# Nanobody design review: a cupin type-1 domain-containing protein

The target was a cupin type-1 domain-containing protein from leotiomyceta.

Target sequence, possibly a single domain: MSGLPEPIVYNIKPTKLVPNSPKPLLLYKNVFVRDGKVDATAVFDTFHANDWDVQWVTKYGRQQRSHYHAQTHEVMVVASGPGCIRWGVADLSDDWEKHTYGEAYEEGGLDLKVNVGDLFVIPAGVSHKSYDPAATHIEADCLTGAARGITLENARVAVSELPIRGFVMMGAYPRGFSWTWEEKADTTEEFEAVWSVRNPEFDPVVGSNGGTNKYWKNQQQGYKSTL

Starting nanobody, numbered sequentially along the chain: EVQLVESGGGLVQPGGSLRLSCAASGFTFSLEDSIGWVRRAPGKGEELVARIFLDFDFTYYADSVKGRFTISADISKNTAYLQMNSLRVEDTAVYYCARKPFGDSGRPPEVIWGQGTLVTVSS

Modelled complex:
Amino acid sequence: MSGLPEPIVYNIKPTKLVPNSPKPLLLYKNVFVRDGKVDATAVFDTFHANDWDVQWVTKYGRQQRSHYHAQTHEVMVVASGPGCIRWGVADLSDDWEKHTYGEAYEEGGLDLKVNVGDLFVIPAGVSHKSYDPAATHIEADCLTGAARGITLENARVAVSELPIRGFVMMGAYPRGFSWTWEEKADTTEEFEAVWSVRNPEFDPVVGSNGGTNKYWKNQQQGYKSTL
Amino acid sequence: EVQLVESGGGLVQPGGSLRLSCAASGFTFSLEDSIGWVRRAPGKGEELVARIFLDFDFTYYADSVKGRFTISADISKNTAYLQMNSLRVEDTAVYYCARKPFGDSGRPPEVIWGQGTLVTVSS
């Protein structure tokens, strides 16, 4: 009688400065958790079976600039926490204390506290920043990997052996895709291009039978066609 | 009724100190909350002067008050505090307490504001 995991669905509408997406942000809770820890091997193997590639493992600090990926969807898995993610808004200052802990960001965002086992499936264009108020270091530190992946022949094992403390996430992308870093858009025409990024064939968690194939299926046209 | 009630404002000379309190009633502060103090001076917009993130025991201060103000909370008393030292004339404002929780499943967080307490710093 057990069914596939069902995600929590967040609708993140465009702002003046960032496109976000008509496709919802999806949150799976407690997937891949074994004995209170994320099973990195299961994450790596399941994502690869669904044509998603784990490309980095990052430990977050006190701040990160809000950003989105204009050309690809993304998965982030909380391997260690707690931490915070602010969704859906651009920063409005270069001062990290003001844009992360003050008020120097757009209205209308969603601030979430996140914990071990939280897994986000992120449409292209959805702005986010990940931060750890309890950290002693300011900037995020990429423990392994890069935009084009983890190049070690035994990446699966290397990832599983990382010493993980603090707020740490694993990042993955549909096979063949790499992230870029966009903080604000100059025109609404850029929004339309972002919204046109094609859906993945498989949801990273459940494959063909739910997730993006359920919640993103009717959103291929983006906001422009429905407005 | 869900509300925040500020107290401790008043008239003080430059260089003096005040301690503001913000008591919650009708709800309980939780580890999912951040609590902030926002001030509005005559003819000026709102300024967030301090915020405490309860689960992280982390505090933020605006540059204008850093080193002079200290935010704290006592969850068992359902109250947050702002200790204001070395007060200056430019600290004169109405001070508001606000509770902003992190969001939960599918809904934006609901911010609760107090009614404000006046602080006047004057010779």

All structures and effects on binding described here came from computation, not from experiment.

## Step 1: Phe56 to Met

Phe56, in the nanobody's CDR2, rested against target Cys84, Lys113 and Pro133. Changing it to Met was predicted to weaken binding greatly, and the starting design remained the baseline.

Met still reached Cys84 and Pro133 but not Lys113. Binder Glu32 also lost its salt bridge to that lysine, and binder Arg51 lost its hydrogen bonds to the backbone of target Tyr101 and Gly102. The flat, rigid ring probably seated the nanobody in a way that a flexible chain could not.

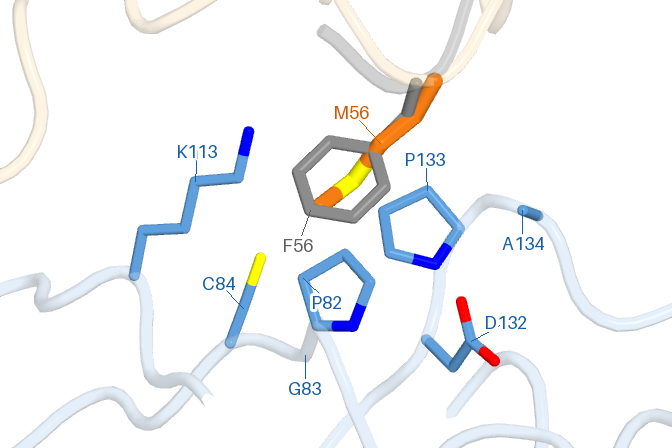
Phe56 to Met, with the old side chain in gray, the new one in orange, and target residues including Cys84, Lys113 and Pro133 in blue. Here and below, any dashes link polar atoms that lie close in one sampled model; the discussion ignores those that don't recur across predictions.

## Step 2: Gly106 to Phe

Gly106 in CDR3, which only grazed target Ile8 and Tyr10, was replaced with Phe. The mutation was predicted to be harmless but brought no gain, and it was not kept. The ring found no stable partner on the target, which suggested that it buried little useful surface.

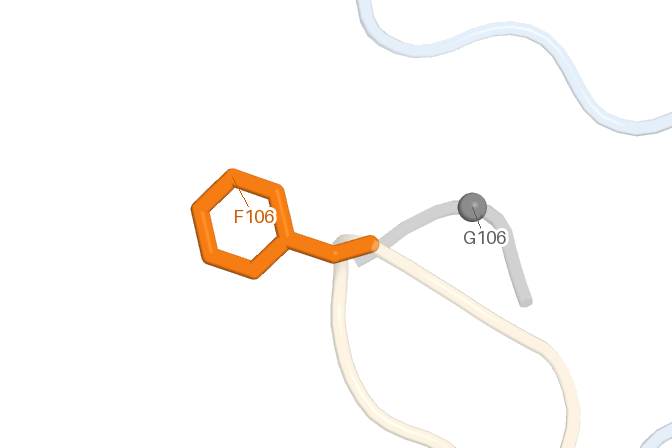
Gly106 to Phe, with the old binder overlaid on the new pose and no target residue near enough to draw.

## Step 3: Ser105 to Asp

The neighboring CDR3 residue, Ser105, also lay at the fringe of target Ile8 and Tyr10. Mutation to Asp was expected to enhance affinity, and this design became the baseline.

Asp made the same faint contacts, so they did not explain the gain. One possibility was a longer-range attraction between the new negative charge and nearby target Lys29.

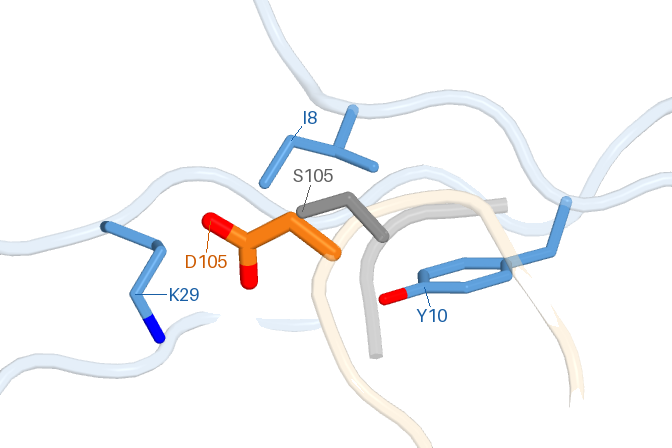
Ser105 to Asp beside target Ile8, Tyr10 and Lys29.

## Step 4: Phe102 to Leu

Phe102 in CDR3 lay across target Cys84, Asp111, Leu112 and Lys113. With Leu in its place, the design was inferior by the score, and the baseline kept Phe.

Leu touched only Lys113, with which it also formed a backbone-to-backbone hydrogen bond. Binder Lys100 gained a salt bridge to target Asp111, while binder Gly103 lost its backbone hydrogen bond to that residue. The loop seemed to have shifted its grip, and in this baseline the new polar contacts apparently did not repay the lost packing.

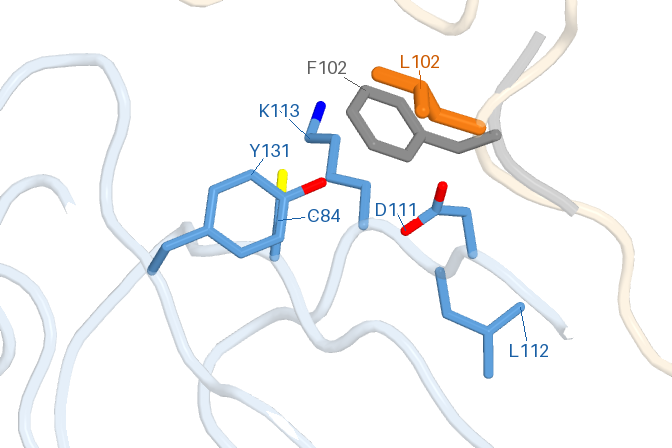
Phe102 to Leu among target Cys84, Asp111, Leu112, Lys113 and Tyr131.

## Step 5: Lys100 to Tyr

In the baseline, CDR3 Lys100 made only glancing contact with target Tyr105 and Asp111. Replacing it with Tyr was predicted to be harmful, and the mutation was dropped.

The tyrosine merely brushed target Glu103. Binder Arg51 lost its hydrogen bond to the backbone of target Tyr101 and sat close to the like-charged target Arg86. A positive side chain may have suited this acidic neighborhood even without a firm contact.

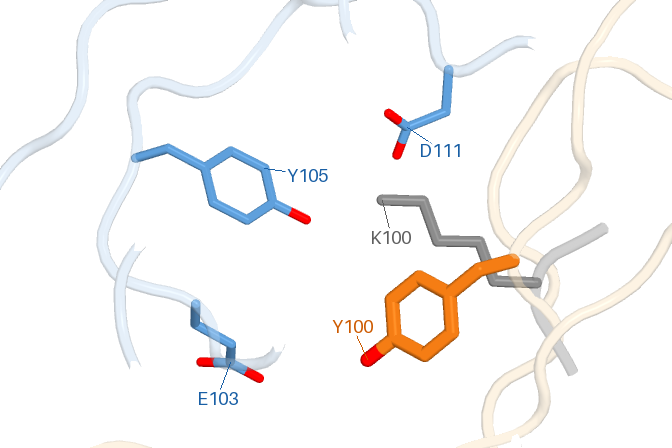
Lys100 to Tyr near target Glu103, Tyr105 and Asp111.

## Step 6: Val111 to Ile

Binder Val111, late in CDR3, had no lasting contact with the target. Changing it to Ile left predicted binding about the same, and the baseline stood. Ile did not engage the target either, so the extra methylene group probably had little to act on.

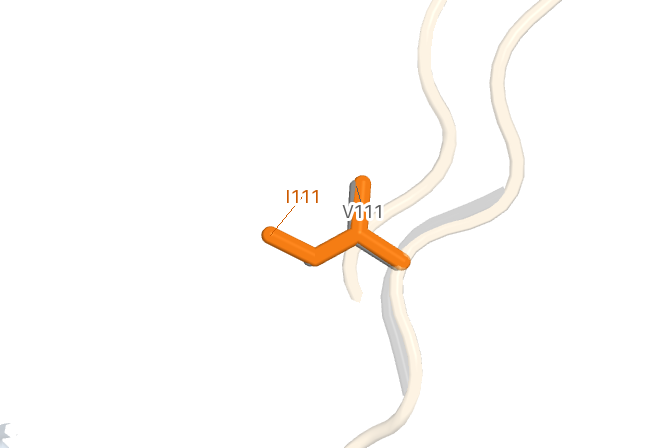
Val111 to Ile, with no target residue within drawing distance.

## Step 7: Phe53 to Ile and Asp104 to Ser

This step changed Phe53 to Ile in CDR2 and Asp104 to Ser in CDR3. Phe53 had leaned on target Tyr101, whereas Asp104 had no regular partner. Together the mutations were predicted to strengthen binding, and both entered the baseline.

Ile53 kept the contact with Tyr101, and Ser104 came just within reach of target Tyr10. Binder Leu48 gained a backbone hydrogen bond to target Glu103, and binder Phe56 extended onto target Gly83, although binder Arg51 again approached target Arg86. The nanobody may have settled more closely overall, but neither mutation could be credited separately.

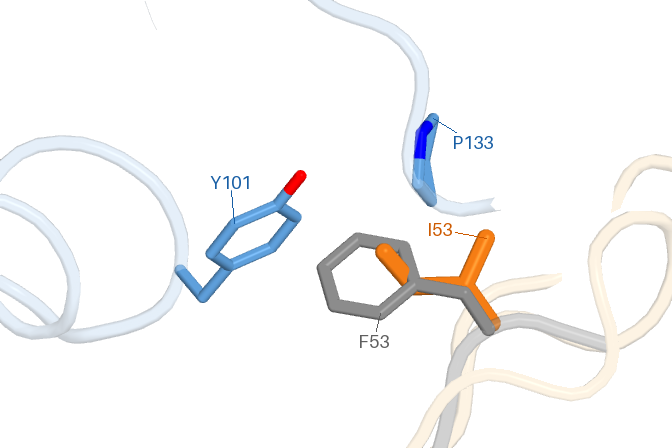
Phe53 to Ile next to target Tyr101 and Pro133.

## Step 8: Phe56 to Met and Phe58 to Val

Two CDR2 rings were replaced together, Phe56 with Met and Phe58 with Val. Phe56 had covered target Pro82, Gly83, Cys84 and Pro133, and Phe58 had met target Arg62, Tyr101 and Pro133. The pair was expected to reduce affinity and was not carried forward.

Met56 touched Pro133 and Ala134 on the target but left the stretch from Pro82 to Cys84. Val58 no longer reached Arg62, and the salt bridge from binder Glu32 to target Lys113 disappeared. Loss of aromatic surface was a plausible cause, in line with step 1, though the share due to Val58 remained unknown.

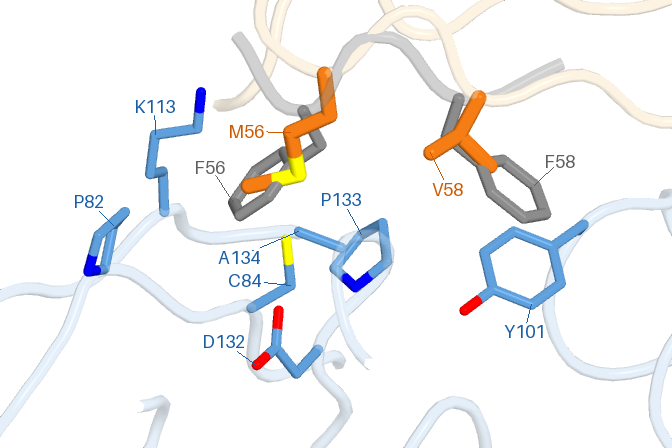
Phe56 to Met and Phe58 to Val, with target residues including Pro82, Cys84, Tyr101 and Pro133.

## Step 9: Phe56 to Tyr and Phe102 to Tyr

Binder Phe56 and Phe102 each gained a hydroxyl by mutation to Tyr. Both had touched target Cys84, with Phe56 also over Pro82, Gly83 and Pro133 and Phe102 along Asp111 to Lys113. By the score the result was far inferior, and the baseline was unchanged.

Tyr56 gave up target Pro82 and Gly83 and picked up Ala134. Tyr102 formed a hydrogen bond to target Tyr131 but lost Leu112. A hydroxyl needs room and is costly to remove from water, so one or both may have fitted poorly on this largely nonpolar patch.

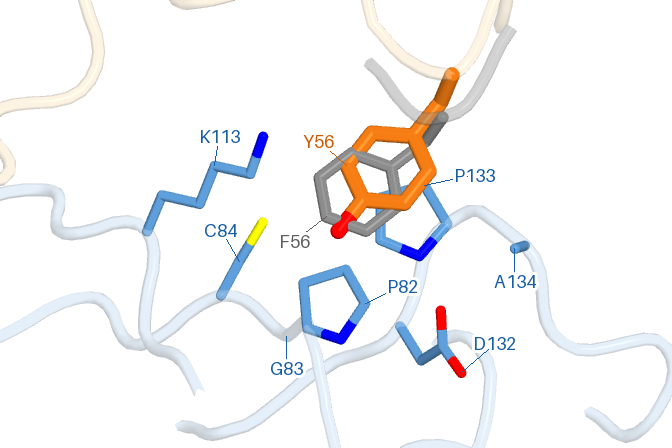
Phe56 to Tyr, with target residues including Pro82, Gly83, Cys84, Pro133 and Ala134.

## Step 10: Gly103 to Pro

Gly103 in CDR3 was hydrogen bonded, backbone to backbone, with target Asp111. Pro at this position was predicted to be very harmful, so Gly stayed.

Pro pressed against target Leu112 and Lys113, but the hydrogen bond was gone. Binder Phe102 also lost Leu112, binder Glu32 its salt bridge to Lys113, and binder Leu48 its hydrogen bond to target Glu103. Proline lacks an amide hydrogen and restricts the backbone, which likely kept the loop from pairing with the target strand.

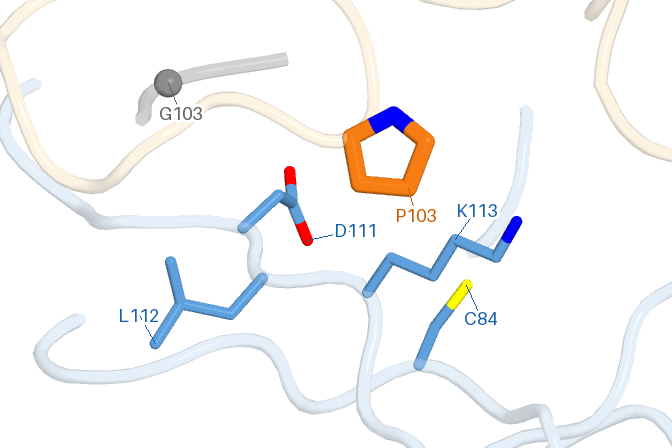
Gly103 to Pro near target Cys84, Asp111, Leu112 and Lys113, with the old binder overlaid on the new pose.

## Step 11: Phe102 to Leu

The mutation from step 4 recurred in a baseline that now carried Ile53 and Ser104. Binder Phe102 still spanned target Cys84, Asp111, Leu112 and Lys113. This time Leu was predicted to be helpful, and it joined the baseline.

As before, the backbone hydrogen bond between binder Gly103 and target Asp111 gave way to one between Leu102 and target Lys113, and binder Lys100 formed a salt bridge with Asp111. Now, however, Leu102 touched Asp111 as well as Lys113, and binder Ser104 hydrogen bonded to target Lys29 while nestling against Leu112. Binder Asp63 also moved clear of the like-charged target Asp95.

The shifted loop probably paid off because Ser104 could make contacts that Asp104 had not, although a role for Ile53 could not be excluded. The predicted value of the mutation depended on the sequence around it.

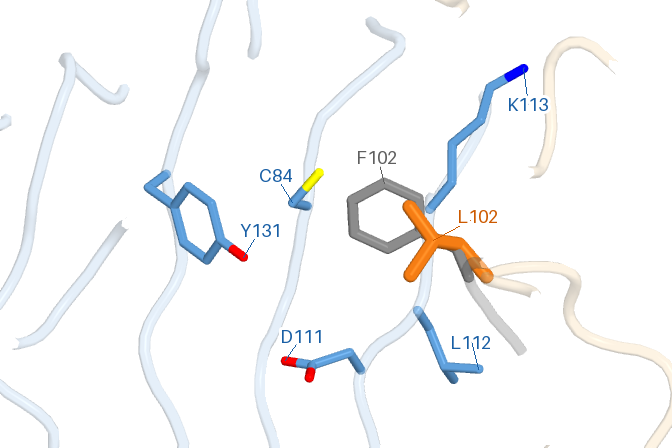
Phe102 to Leu, shown with target Cys84, Asp111, Leu112, Lys113 and Tyr131.

## Step 12: Glu32 to Trp

Glu32 in CDR1 lay against target Lys113 and formed a salt bridge with it. Substituting Trp was expected to reduce affinity, and Glu was retained. The indole still touched the lysine but could not pair with its charge, which suggested that the acid mattered more here than bulk.

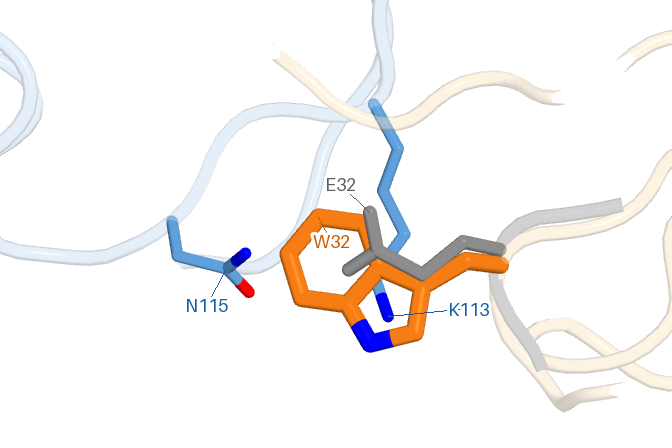
Glu32 to Trp beside target Lys113 and Asn115.

## Step 13: Lys100 to Ser and Gly106 to Tyr

Within CDR3, Lys100 became Ser and Gly106 became Tyr. The lysine had held a salt bridge to target Asp111, and the glycine backbone by now had a hydrogen bond to target Tyr10. Binding was predicted to weaken sharply, and neither mutation was kept.

Neither new residue held on to the target. Binder Leu102 lost its backbone bond to target Lys113, Ser104 let go of target Lys29 and Leu112, and Gly103 paired with Asp111 again. The loop appeared to have slipped back to its earlier arrangement. Either mutation could have been responsible, since the tolerance for a ring at position 106 in step 2 predated the hydrogen bond to Tyr10.

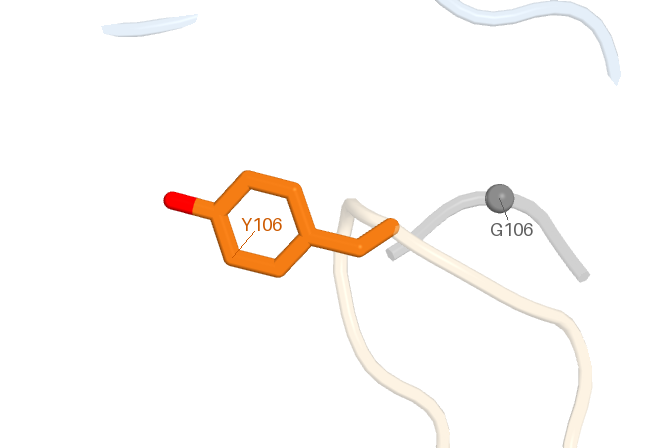
Gly106 to Tyr, with the old binder overlaid on the new pose and no target residue close enough to show.

## Step 14: Phe56 to Ile

Binder Phe56, now in contact with target Pro82, Gly83, Cys84, Lys113 and Pro133, was changed to Ile. The design was greatly inferior by the score and was set aside.

The complex could not be modelled reliably, so there were no new contacts to interpret. The result was consistent with a need for the flat phenyl ring, beyond hydrophobicity alone.

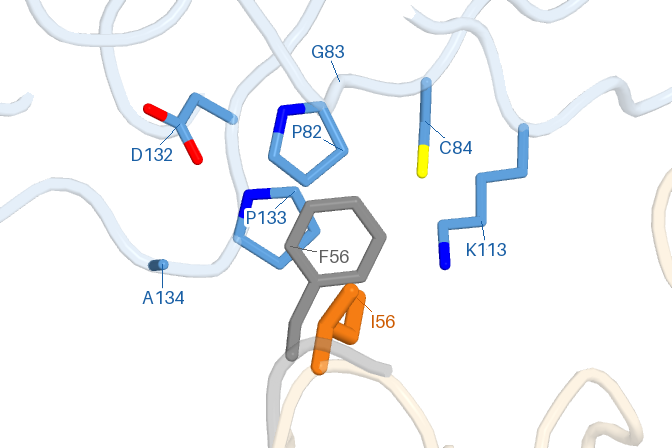
Phe56 to Ile, with target residues including Pro82, Cys84, Lys113 and Pro133.

## Step 15: Asp105 to Lys

Asp105 in CDR3 still only skimmed target Ile8 and Tyr10. Reversing its charge with Lys was expected to reduce affinity substantially, and the baseline kept Asp.

Lys made slight contact with Tyr10, and neighboring binder Ser104 lost its hold on target Lys29 and Leu112. Repulsion from Lys29 was a likely reason. It would fit the preference for Asp over both Ser and Lys, although no direct salt bridge from position 105 was seen.

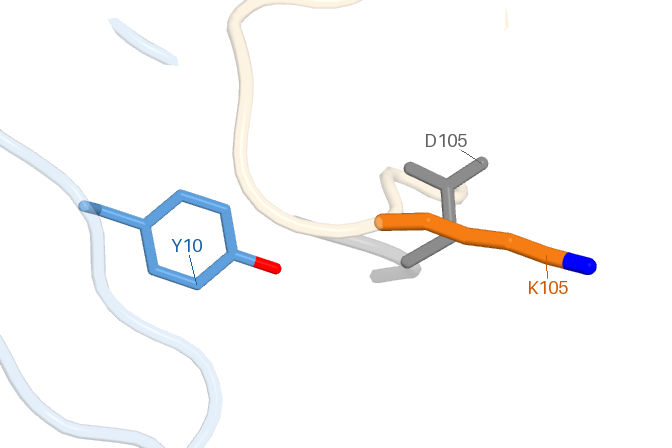
Asp105 to Lys near target Tyr10.

## The final design

The best design was the baseline set in step 11, carrying Phe53 to Ile, Phe102 to Leu, Asp104 to Ser and Ser105 to Asp. It was far superior to the starting nanobody by the score, and its interface was predicted with confidence.

Final sequence: EVQLVESGGGLVQPGGSLRLSCAASGFTFSLEDSIGWVRRAPGKGEELVARIILDFDFTYYADSVKGRFTISADISKNTAYLQMNSLRVEDTAVYYCARKPLGSDGRPPEVIWGQGTLVTVSS

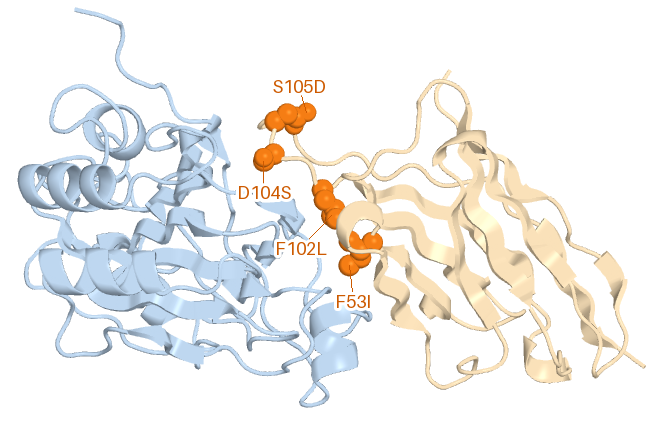
The whole final complex, with the target in pale blue, the binder in pale orange and the side chains that differ from the start as orange spheres.

## What the predictions favored

The predictions favored a binder that surrounded target Lys113, with acidic side chains at positions 32 and 55 and nonpolar ones at 56 and 102. Position 56 did best as Phe, spread over target Pro82 to Cys84 and Pro133. Binder Ile53, Phe58 and Tyr60 supplied hydrophobic surface around target Tyr101, whose backbone bonded to Arg51. In the framework, Leu48 met target Gly102 and Glu103, and Asp63 and Lys66 paired with target Lys98 and Glu97. These framework residues, like Arg51, Asp55 and Tyr60, were never varied.

In CDR3, the favored residues seemed to work as a set along the target strand from Asp111 to Lys113. Lys100 supplied a positive charge for Asp111, and Leu102 paired with the backbone of Lys113, though Leu beat Phe only with Ile53 and Ser104 present. The small, polar Ser104 reached target Lys29, with an acid preferred beside it at 105. Gly106 offered its backbone to target Tyr10, and Pro109 rested on target Leu110.

The changes to avoid, by these predictions, were replacing Phe56, removing the charge at 32 or 100, and placing Pro at 103 or Lys at 105. Extra bulk at binder positions 106 and 111 brought no predicted benefit.